Researcher: The target is a prokaryotic glutathione synthetase ATP-binding domain-containing protein from Actinomycetes.

Target sequence: MSGPELRFARAQARVGVGGVLASLPTRWVSHPSALADAAYKPRQITLLRRAGLAVPPTLITNSAAAVREFAADHGDLVVKPLAEPIVWEGGGESVVYTRRLTAADFADLSGVDATAHLFQQWQEKPRGEARVVAVGDQLFAVAIHAGSDAAYIDWRCDYDALTYEVIEVPDRVRAGILRYLQLAGLASSVFDFVIRPDGWTAYEANGAGTWGWLAEECQLPIAAAFADTLTKE

Starting nanobody, numbered sequentially: QVQLVETGGGLVQAGGSLRLSCATSGFFNDDLVLGWYRQAPGKERELVASIFYEFIVNYADSVKGRFTISRDNAKNTISLEMNSLKPDDTAVYYCNIRSIYDPGDSNWGQGTQVTVSS

Structure prediction before any mutation:
Amino acid sequence: MSGPELRFARAQARVGVGGVLASLPTRWVSHPSALADAAYKPRQITLLRRAGLAVPPTLITNSAAAVREFAADHGDLVVKPLAEPIVWEGGGESVVYTRRLTAADFADLSGVDATAHLFQQWQEKPRGEARVVAVGDQLFAVAIHAGSDAAYIDWRCDYDALTYEVIEVPDRVRAGILRYLQLAGLASSVFDFVIRPDGWTAYEANGAGTWGWLAEECQLPIAAAFADTLTKE
Amino acid sequence: QVQLVETGGGLVQAGGSLRLSCATSGFFNDDLVLGWYRQAPGKERELVASIFYEFIVNYADSVKGRFTISRDNAKNTISLEMNSLKPDDTAVYYCNIRSIYDPGDSNWGQGTQVTVSS
């Protein structure tokens, strides 16, 4: 088979695999109930830890005093949104990204007393962050390097400042990811880590996480991996 | 069937402190919400403090900064450290364990009386 014929045959296989995905109603990637459970932050954190993945010290509380005690134990903190619009006041929904707590914030934690917030120990990221797309036993990992201060805190704040590198997942992290999928009852998930030399620290596991832009940017065969999962027993 | 026994109640002057303890007959797991409730005469039972997953800690507005809930998995106990007590804290305090899957079907202790005099 010549080069042009081989490229044509590969293109037809991708279309045929897409058709197979659509025709397998009992083999969806992940069930909606498993996705809903995995989006719940307390369960997500618990399962990540049970899977043997390192997770930053975390506190969810409605008590300013508890936050101050937590900060005394763990140093600099970030505040993160819960997976839902629990953060209310001011009368409307807003998108809330990860934010580092400042001295001014500690002077006035009254917002915490009004509603529960999620706090985590701040993690320095000199080697960047990793997004890992897990599809069955196949892992696609991309290092994300922040080119701005906003992106260093939360890379979702400034996509234009990001650079990417395809990387391998360390064996211990791979084992933890596969165990997490088993515990969560998921066929696939997207994971966000801080890259560390002694092991990665997991921030998030999102069963419905987006990966298309990384697949395109980094030329990763993620769609083919989903097709493989649906055709395996 | 989990059994719960509260201890540590009593009479204390305003500004004083008490530490309530709840002994349980079962082991804790990650699916349990552990809590302290109280009921003053003529009032409904209200949540005072709860702890879930060891890292989700919530308090009623009236006790924030004064009370601290904790759990000891090795001893199967739930504690409530109460500081800066006020006469309005006078109530019967109940320990509670419930599953996140069926919060209406929960286990209660017999209660312990806390009385704060002015």
């Amino acid at each position: 088979m010549s080069g042009p014929e081989l490229r044509f045959a590969r293109a037809q296989a991708r279309v045929g695999v897409g058709g197979v995905l659509a025709s397998l109603p009992t083999r969806w990637v992940s069930h909606p109930s498993a996705l809903a459970d995995a989006a719940y932050k307390p369960r997500q954190i618990t399962l990540l830890r049970r899977a043997g993945l390192a997770v930053p010290p975390t506190l969810i509380t409605n008590s300013a005093a508890a936050v101050r005690e937590f900060a005394a134990d763990h140093g600099d903190l970030v505040v993160k949104p819960l997976a839902e619009p629990i953060v209310w006041e001011g009368g409307g929904e807003s998108v809330v990204y990860t934010r580092r707590l400042t001295a001014a914030d500690f002077a006035d934690l009254s917002g915490v007393d009004a509603t529960a917030h999620l706090f985590q120990q701040w993690q320095e990221k000199p080697r960047g962050e990793a997004r890992v797309v897990a599809v069955g036993d196949q892992l696609f990992a991309v290092a994300i390097h922040a080119g701005s201060d906003a992106a260093y805190i939360d890379w979702r704040c400034d996509y234009d400042a990001l650079t990417y590198e395809v990387i391998e997942v360390p064996d211990r992290v791979r084992a933890g990811i596969l165990r997490y999928l088993q515990l969560a009852g998921l066929a696939s998930s997207v994971f966000d880590f801080v890259i560390r030399p002694d092991g990665w620290t997991a921030y998030e596991a999102n069963g419905a996480g987006t990966w298309g832009w990384l697949a395109e940017e980094c030329q990763l065969p993620i769609a083919a991996a989903f097709a493989d999962t649906l055709t395996k027993e | 069937q989990v059994q719960l026994v509260e201890t540590g109640g009593g009479l204390v002057q305003a500004g004083g402190s008490l530490r309530l303890s709840c002994a349980t007959s079962g082991f804790f797991n990650d699916d349990l919400v552990l809590g302290w409730y109280r009921q003053a005469p003529g009032k409904e039972r209200e949540l005072v403090a709860s702890i879930f997953y060891e890292f989700i800690v919530n308090y009623a507005d009236s006790v924030k900064g004064r009370f601290t809930i904790s759990r000891d998995n090795a001893k199967n106990t739930i504690s409530l450290e109460m500081n800066s007590l006020k006469p309005d804290d006078t109530a019967v305090y109940y320990c509670n364990i419930r599953s996140i899957y069926d919060p209406g079907d929960s286990n209660w202790g017999q209660g312990t009386q806390v009385t704060v005099s002015s």

All structures and binding effects here are computed predictions, not measurements.

The first design is Val57Arg + Tyr59His in the binder's CDR2. Val57 makes backbone hydrogen bonds to target Ile60 and Thr61, while Tyr59 makes one to target Asn62 and rests against Ser63. What happens?

Modeller: It ranks lower than the starting design, which remains the reference. No reliable binding pose emerges, and neither replacement can be singled out.

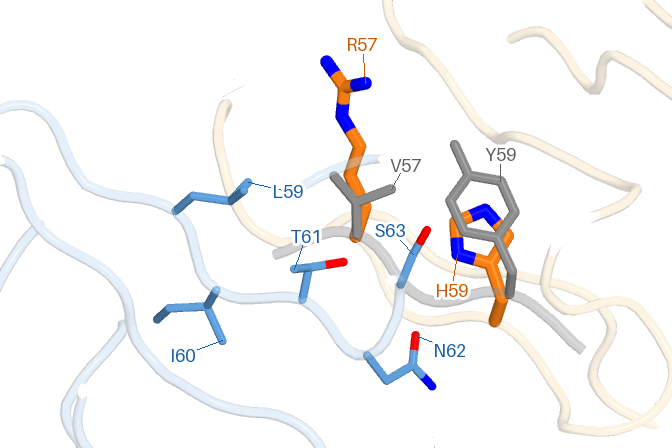
Val57Arg + Tyr59His near target Ile60 to Ser63, with old side chains gray, new ones orange and target residues blue. Here and below, any dashes link polar atoms that lie close in one sampled model; the text follows the consensus of the predictions, so the two can differ.

Researcher: What about Phe55Val? This CDR2 phenylalanine lies against target Pro42, Ile45, Thr58 and Ile60, and pairs its backbone with Ile60.

Modeller: The ranking hardly moves, so Phe55 stays. Valine keeps the backbone bond and touches Pro42 and Thr58, but loses the packing against Ile45 and Ile60. Binder Tyr53 gains target Tyr40. A smaller nonpolar side chain apparently suffices here.

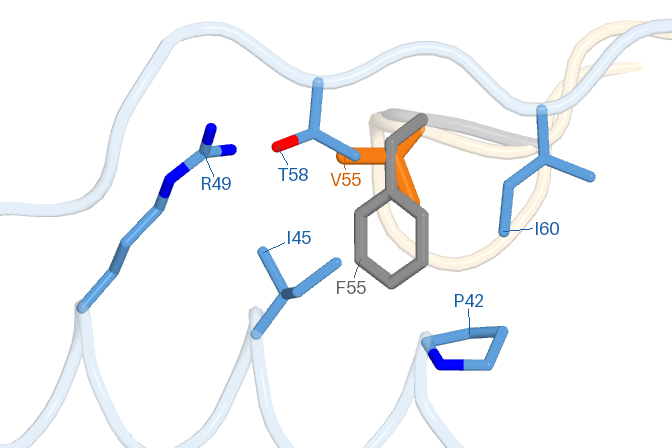
Phe55Val near target Pro42, Ile45, Thr58 and Ile60, with the old binder laid onto the new pose.

Researcher: Binder Asn58, also in CDR2, sits against target Asn62. How does Asn58Trp fare?

Modeller: About level with the reference, which stands. The pose shifts, but the large ring finds no partner beyond Asn62.

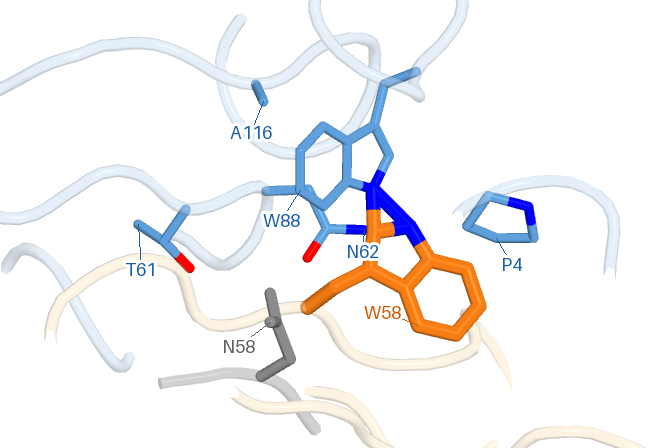
Asn58Trp near target Thr61, Asn62 and Ala116.

Researcher: And Phe55Ser + Tyr101Leu? Phe55 covers the target patch around Pro42, while Tyr101 in CDR3 only grazes target Arg43.

Modeller: The calculation disfavors the pair and gives no dependable pose. Small, polar serine may cover that largely nonpolar patch poorly, though the leucine could also contribute.

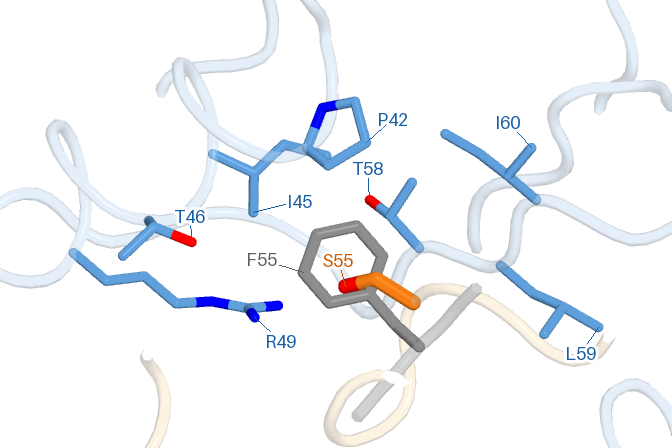
Phe55Ser near target Pro42, Ile45, Thr58 and Ile60.

Researcher: What does Tyr59Arg do alone, replacing the binder tyrosine beside target Asn62 and Ser63?

Modeller: The modelled interaction gets weaker, and the binder's placement becomes uncertain. Arginine can offer the same backbone bond, so the tyrosine side chain probably matters.

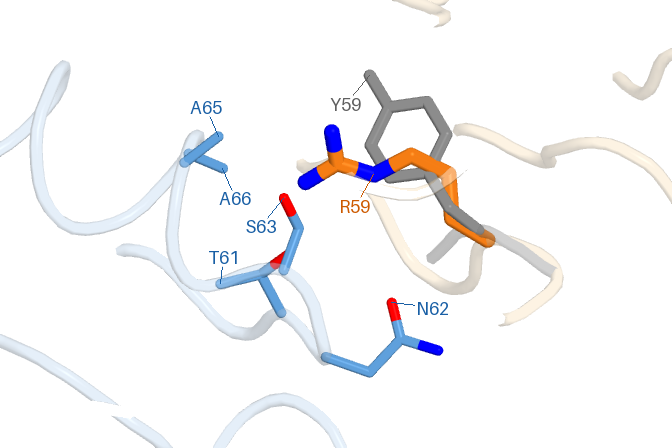
Tyr59Arg laid onto the earlier pose, near target Asn62 and Ser63.

Researcher: Take Tyr53Gln + Phe55Asn. In CDR2, Tyr53 leans on target Pro42 and Thr46, and Phe55 shares Pro42 while reaching Ile45, Thr58 and Ile60.

Modeller: This ranks lower, without a trustworthy pose. Exchanging both rings for polar amides plausibly strips the hydrophobic cover from the target helix, but their separate effects are unknown.

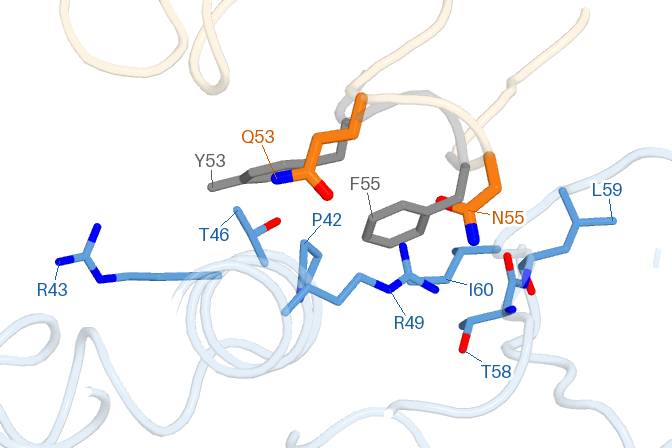
Tyr53Gln + Phe55Asn laid onto the earlier pose, near target Pro42, Thr46 and Ile60.

Researcher: Would Tyr59Leu suit the tyrosine's place against the target loop at Asn62 and Ser63?

Modeller: It is disfavored by the calculation, and no clear pose forms. With both arginine and leucine falling short, I infer that neither length nor hydrophobicity alone substitutes for tyrosine's flat, hydroxyl-bearing ring.

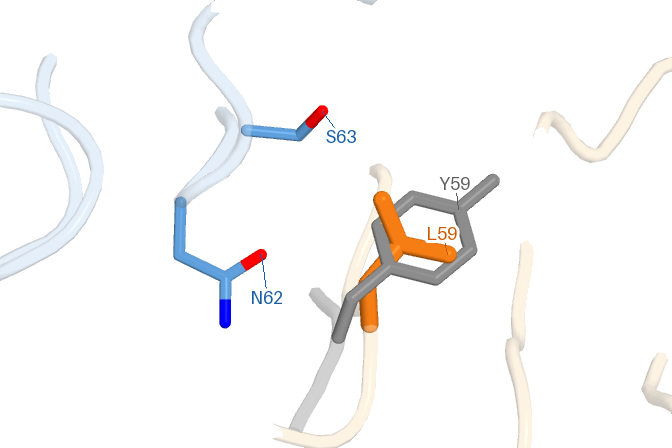
Tyr59Leu near target Asn62 and Ser63.

Researcher: Binder Arg98, in CDR3, has no persistent contact with the target. What comes of Arg98Gln?

Modeller: The design ranks higher and becomes the reference. The pose shifts, yet glutamine makes no lasting contact either, so the contacts don't explain the gain. Removing positive charge might help near an arginine-bearing surface, but that is conjecture.

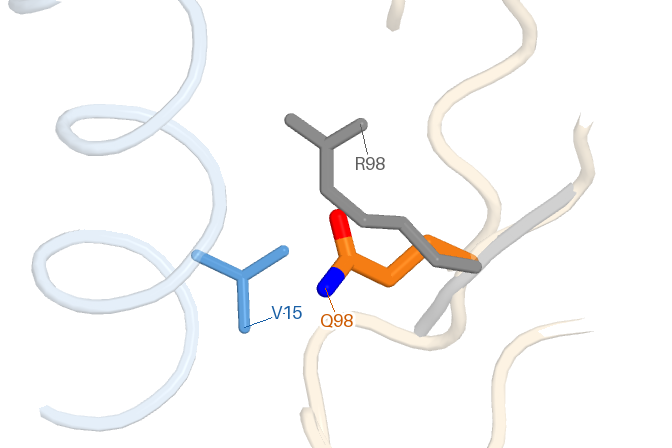
Arg98Gln near target Val15, with the old binder laid onto the new pose.

Researcher: With Gln98 in place, how about Asn58Ile, at the binder position touching target Asn62?

Modeller: The modelled interaction gets stronger, and this is the new reference. In a shifted pose, isoleucine packs against target Thr61 as well as Asn62. Since tryptophan brought no gain on the starting design, a compact, branched shape may matter more than bulk.

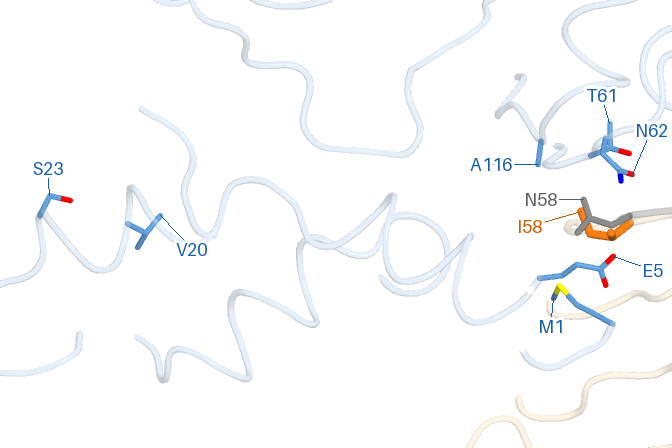
Asn58Ile near target Val20, Thr61 and Asn62.

Researcher: Consider Asp30Trp + Ile56Trp. Asp30 in CDR1 now just brushes target Thr46 and Arg50, and Ile56 in CDR2 nestles against target Pro42 and Ile60.

Modeller: The pair ranks lower and is dropped. The binder moves, with Trp30 lying against Thr46 and Arg50, and Trp56 keeping Pro42 but losing Ile60. Either a poor fit at 56 or the loss of negative charge near Arg50 could be responsible.

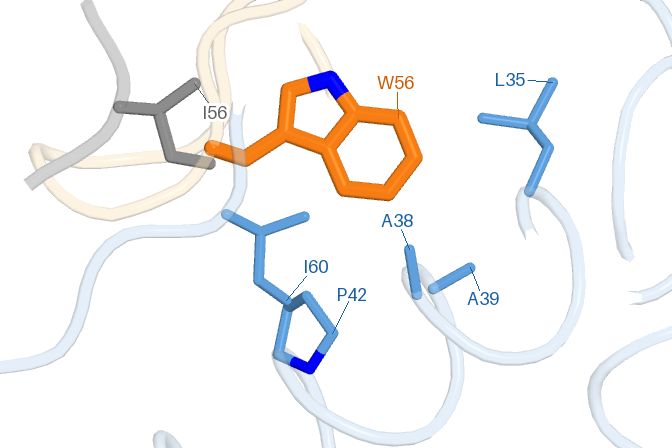
Ile56Trp near target Ala39, Pro42 and Ile60.

Researcher: Binder Tyr101 makes only glancing contact with target Arg43. What is predicted for Tyr101Arg?

Modeller: Essentially no change in rank, so the tyrosine stays. The pose shifts and the new arginine lies near Arg43. Like charges repel, but this peripheral position seems to tolerate it.

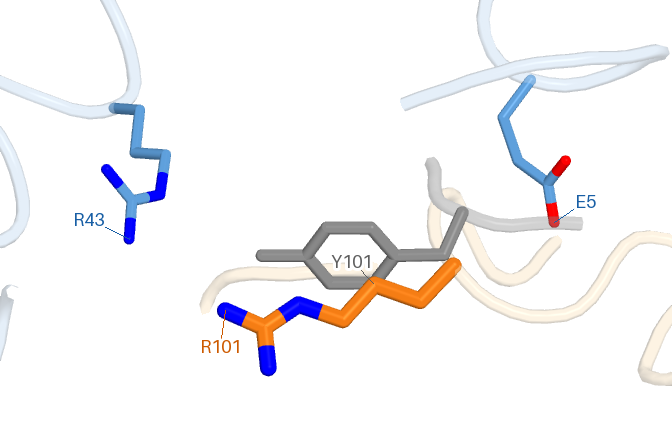
Tyr101Arg with target Glu5 and Arg43, the old binder laid onto the new pose.

Researcher: And Val57Ile, where the binder's backbone bonds to target Ile60 and Thr61?

Modeller: The calculation has no real preference, and the reference is unchanged. Isoleucine keeps those bonds in an adjusted pose and reaches target Leu59, but that touch alone is apparently not enough.

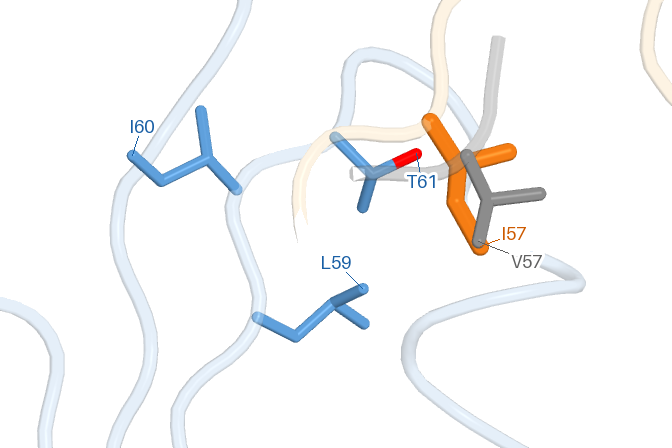
Val57Ile near target Leu59, Ile60 and Thr61.

Researcher: What about Phe55Met + Val57Tyr? Both old residues pair with the backbone of target Ile60, with Phe55 also covering the Pro42 patch and Val57 bonding to Thr61.

Modeller: This is favored by the calculation and takes over as the reference. The backbone bonds persist. Met55 packs against target Pro42, Ile45 and Thr58, though not Ile60, and Tyr57 against target Leu59. As the pose shifts, binder Tyr53 gains target Arg43 and binder Ile58 loses target Thr61. Flexible methionine and a broad ring may fit the strand better together, but neither can be credited alone.

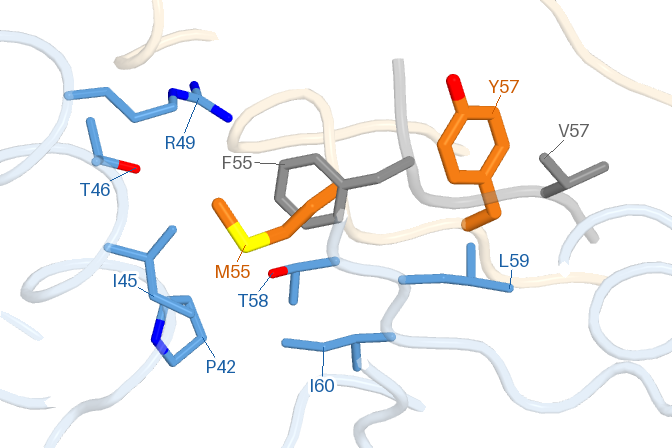
Phe55Met + Val57Tyr near target Pro42, Ile45 and Thr58 to Ile60.

Researcher: How does Asp31Tyr + Met55Asn compare? Asp31 in CDR1 forms a salt bridge with target Arg50, and Met55 covers target Pro42, Ile45 and Thr58.

Modeller: It ranks far lower. In the altered pose, Tyr31 offers Arg50 a hydrogen bond in place of the salt bridge. Asn55 retains the backbone bond to target Ile60 but none of the packing. Losing charge pairing and nonpolar cover together probably explains the large drop.

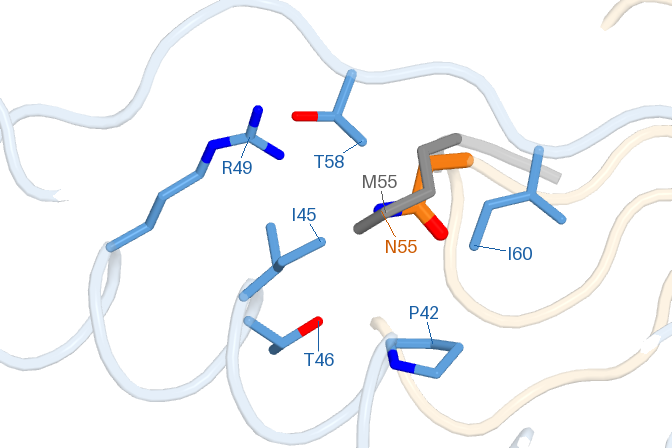
Met55Asn near target Pro42, Ile45, Thr58 and Ile60.

Researcher: Binder Tyr57 rests on target Leu59 and bonds through its backbone to Ile60 and Thr61. What follows from Tyr57Asn?

Modeller: The modelled interaction gets weaker, so Tyr57 stays. The backbone bonds survive, but the Leu59 contact goes. The pose also shifts, separating binder Phe52 from target Val17 and breaking binder Asp31's salt bridge with target Arg50. The ring may help position the whole binder.

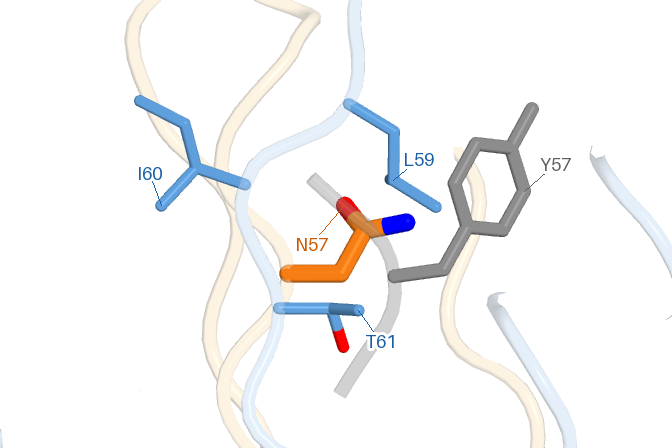
Tyr57Asn near target Leu59, Ile60 and Thr61.

Researcher: And Tyr101Asp, at the CDR3 position that skims target Arg43?

Modeller: It ranks about the same and is not kept. The pose changes, and aspartate forms no stable contact, even with Arg43. Neither charge makes much difference here, which suggests the position contributes little.

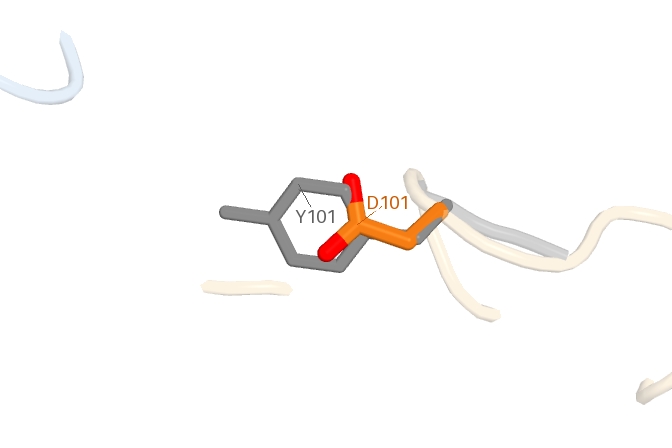
Tyr101Asp, with the old binder laid onto the new pose and no target residue close enough to draw.

Researcher: Which design ranks highest overall?

Modeller: The one carrying Phe55Met + Val57Tyr + Asn58Ile + Arg98Gln. It ranks far higher than the start, and its predicted interface is moderately confident.

Its sequence is: QVQLVETGGGLVQAGGSLRLSCATSGFFNDDLVLGWYRQAPGKERELVASIFYEMIYIYADSVKGRFTISRDNAKNTISLEMNSLKPDDTAVYYCNIQSIYDPGDSNWGQGTQVTVSS

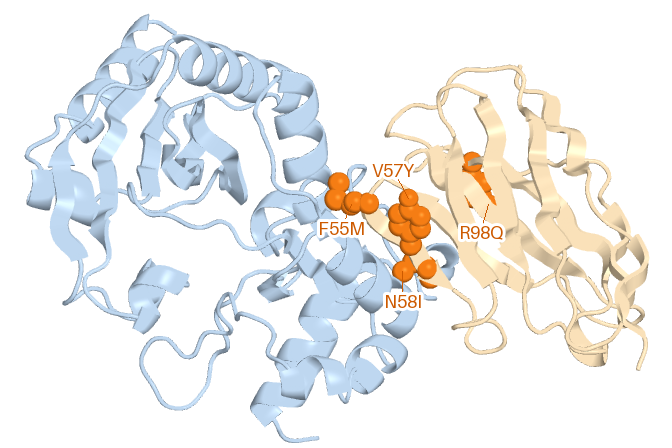
The final complex, with the target pale blue, the binder pale orange and side chains that differ from the start as orange spheres.

Researcher: What does this target want from a binder?

Modeller: The predictions favor a CDR2 running along the target's strand and adjoining loop, with the backbone at binder positions 55, 57 and 59 bonding to target Ile60, Thr61 and Asn62. Framework Lys64 adds hydrogen bonds to the backbone of target Asn62 and Asp113.

Around target Pro42, they favor nonpolar cover from binder Tyr53, Ile56 and a hydrophobic residue at 55, methionine in the best design. Tyr57 lies over target Leu59, Phe52 and Ile58 meet target Val17, and Tyr59 stays beside target Ser63. In CDR1, acidic Asp30 and Asp31 pair with target Arg50. In CDR3, glutamine is preferred to arginine at 98, while 101 tolerates either charge.

The calculation disfavors replacing binder Tyr59 or putting asparagine at 57. Small polar residues at 55, tryptophans at 30 and 56, and losing Asp31 also look best avoided, although that evidence comes only from paired replacements.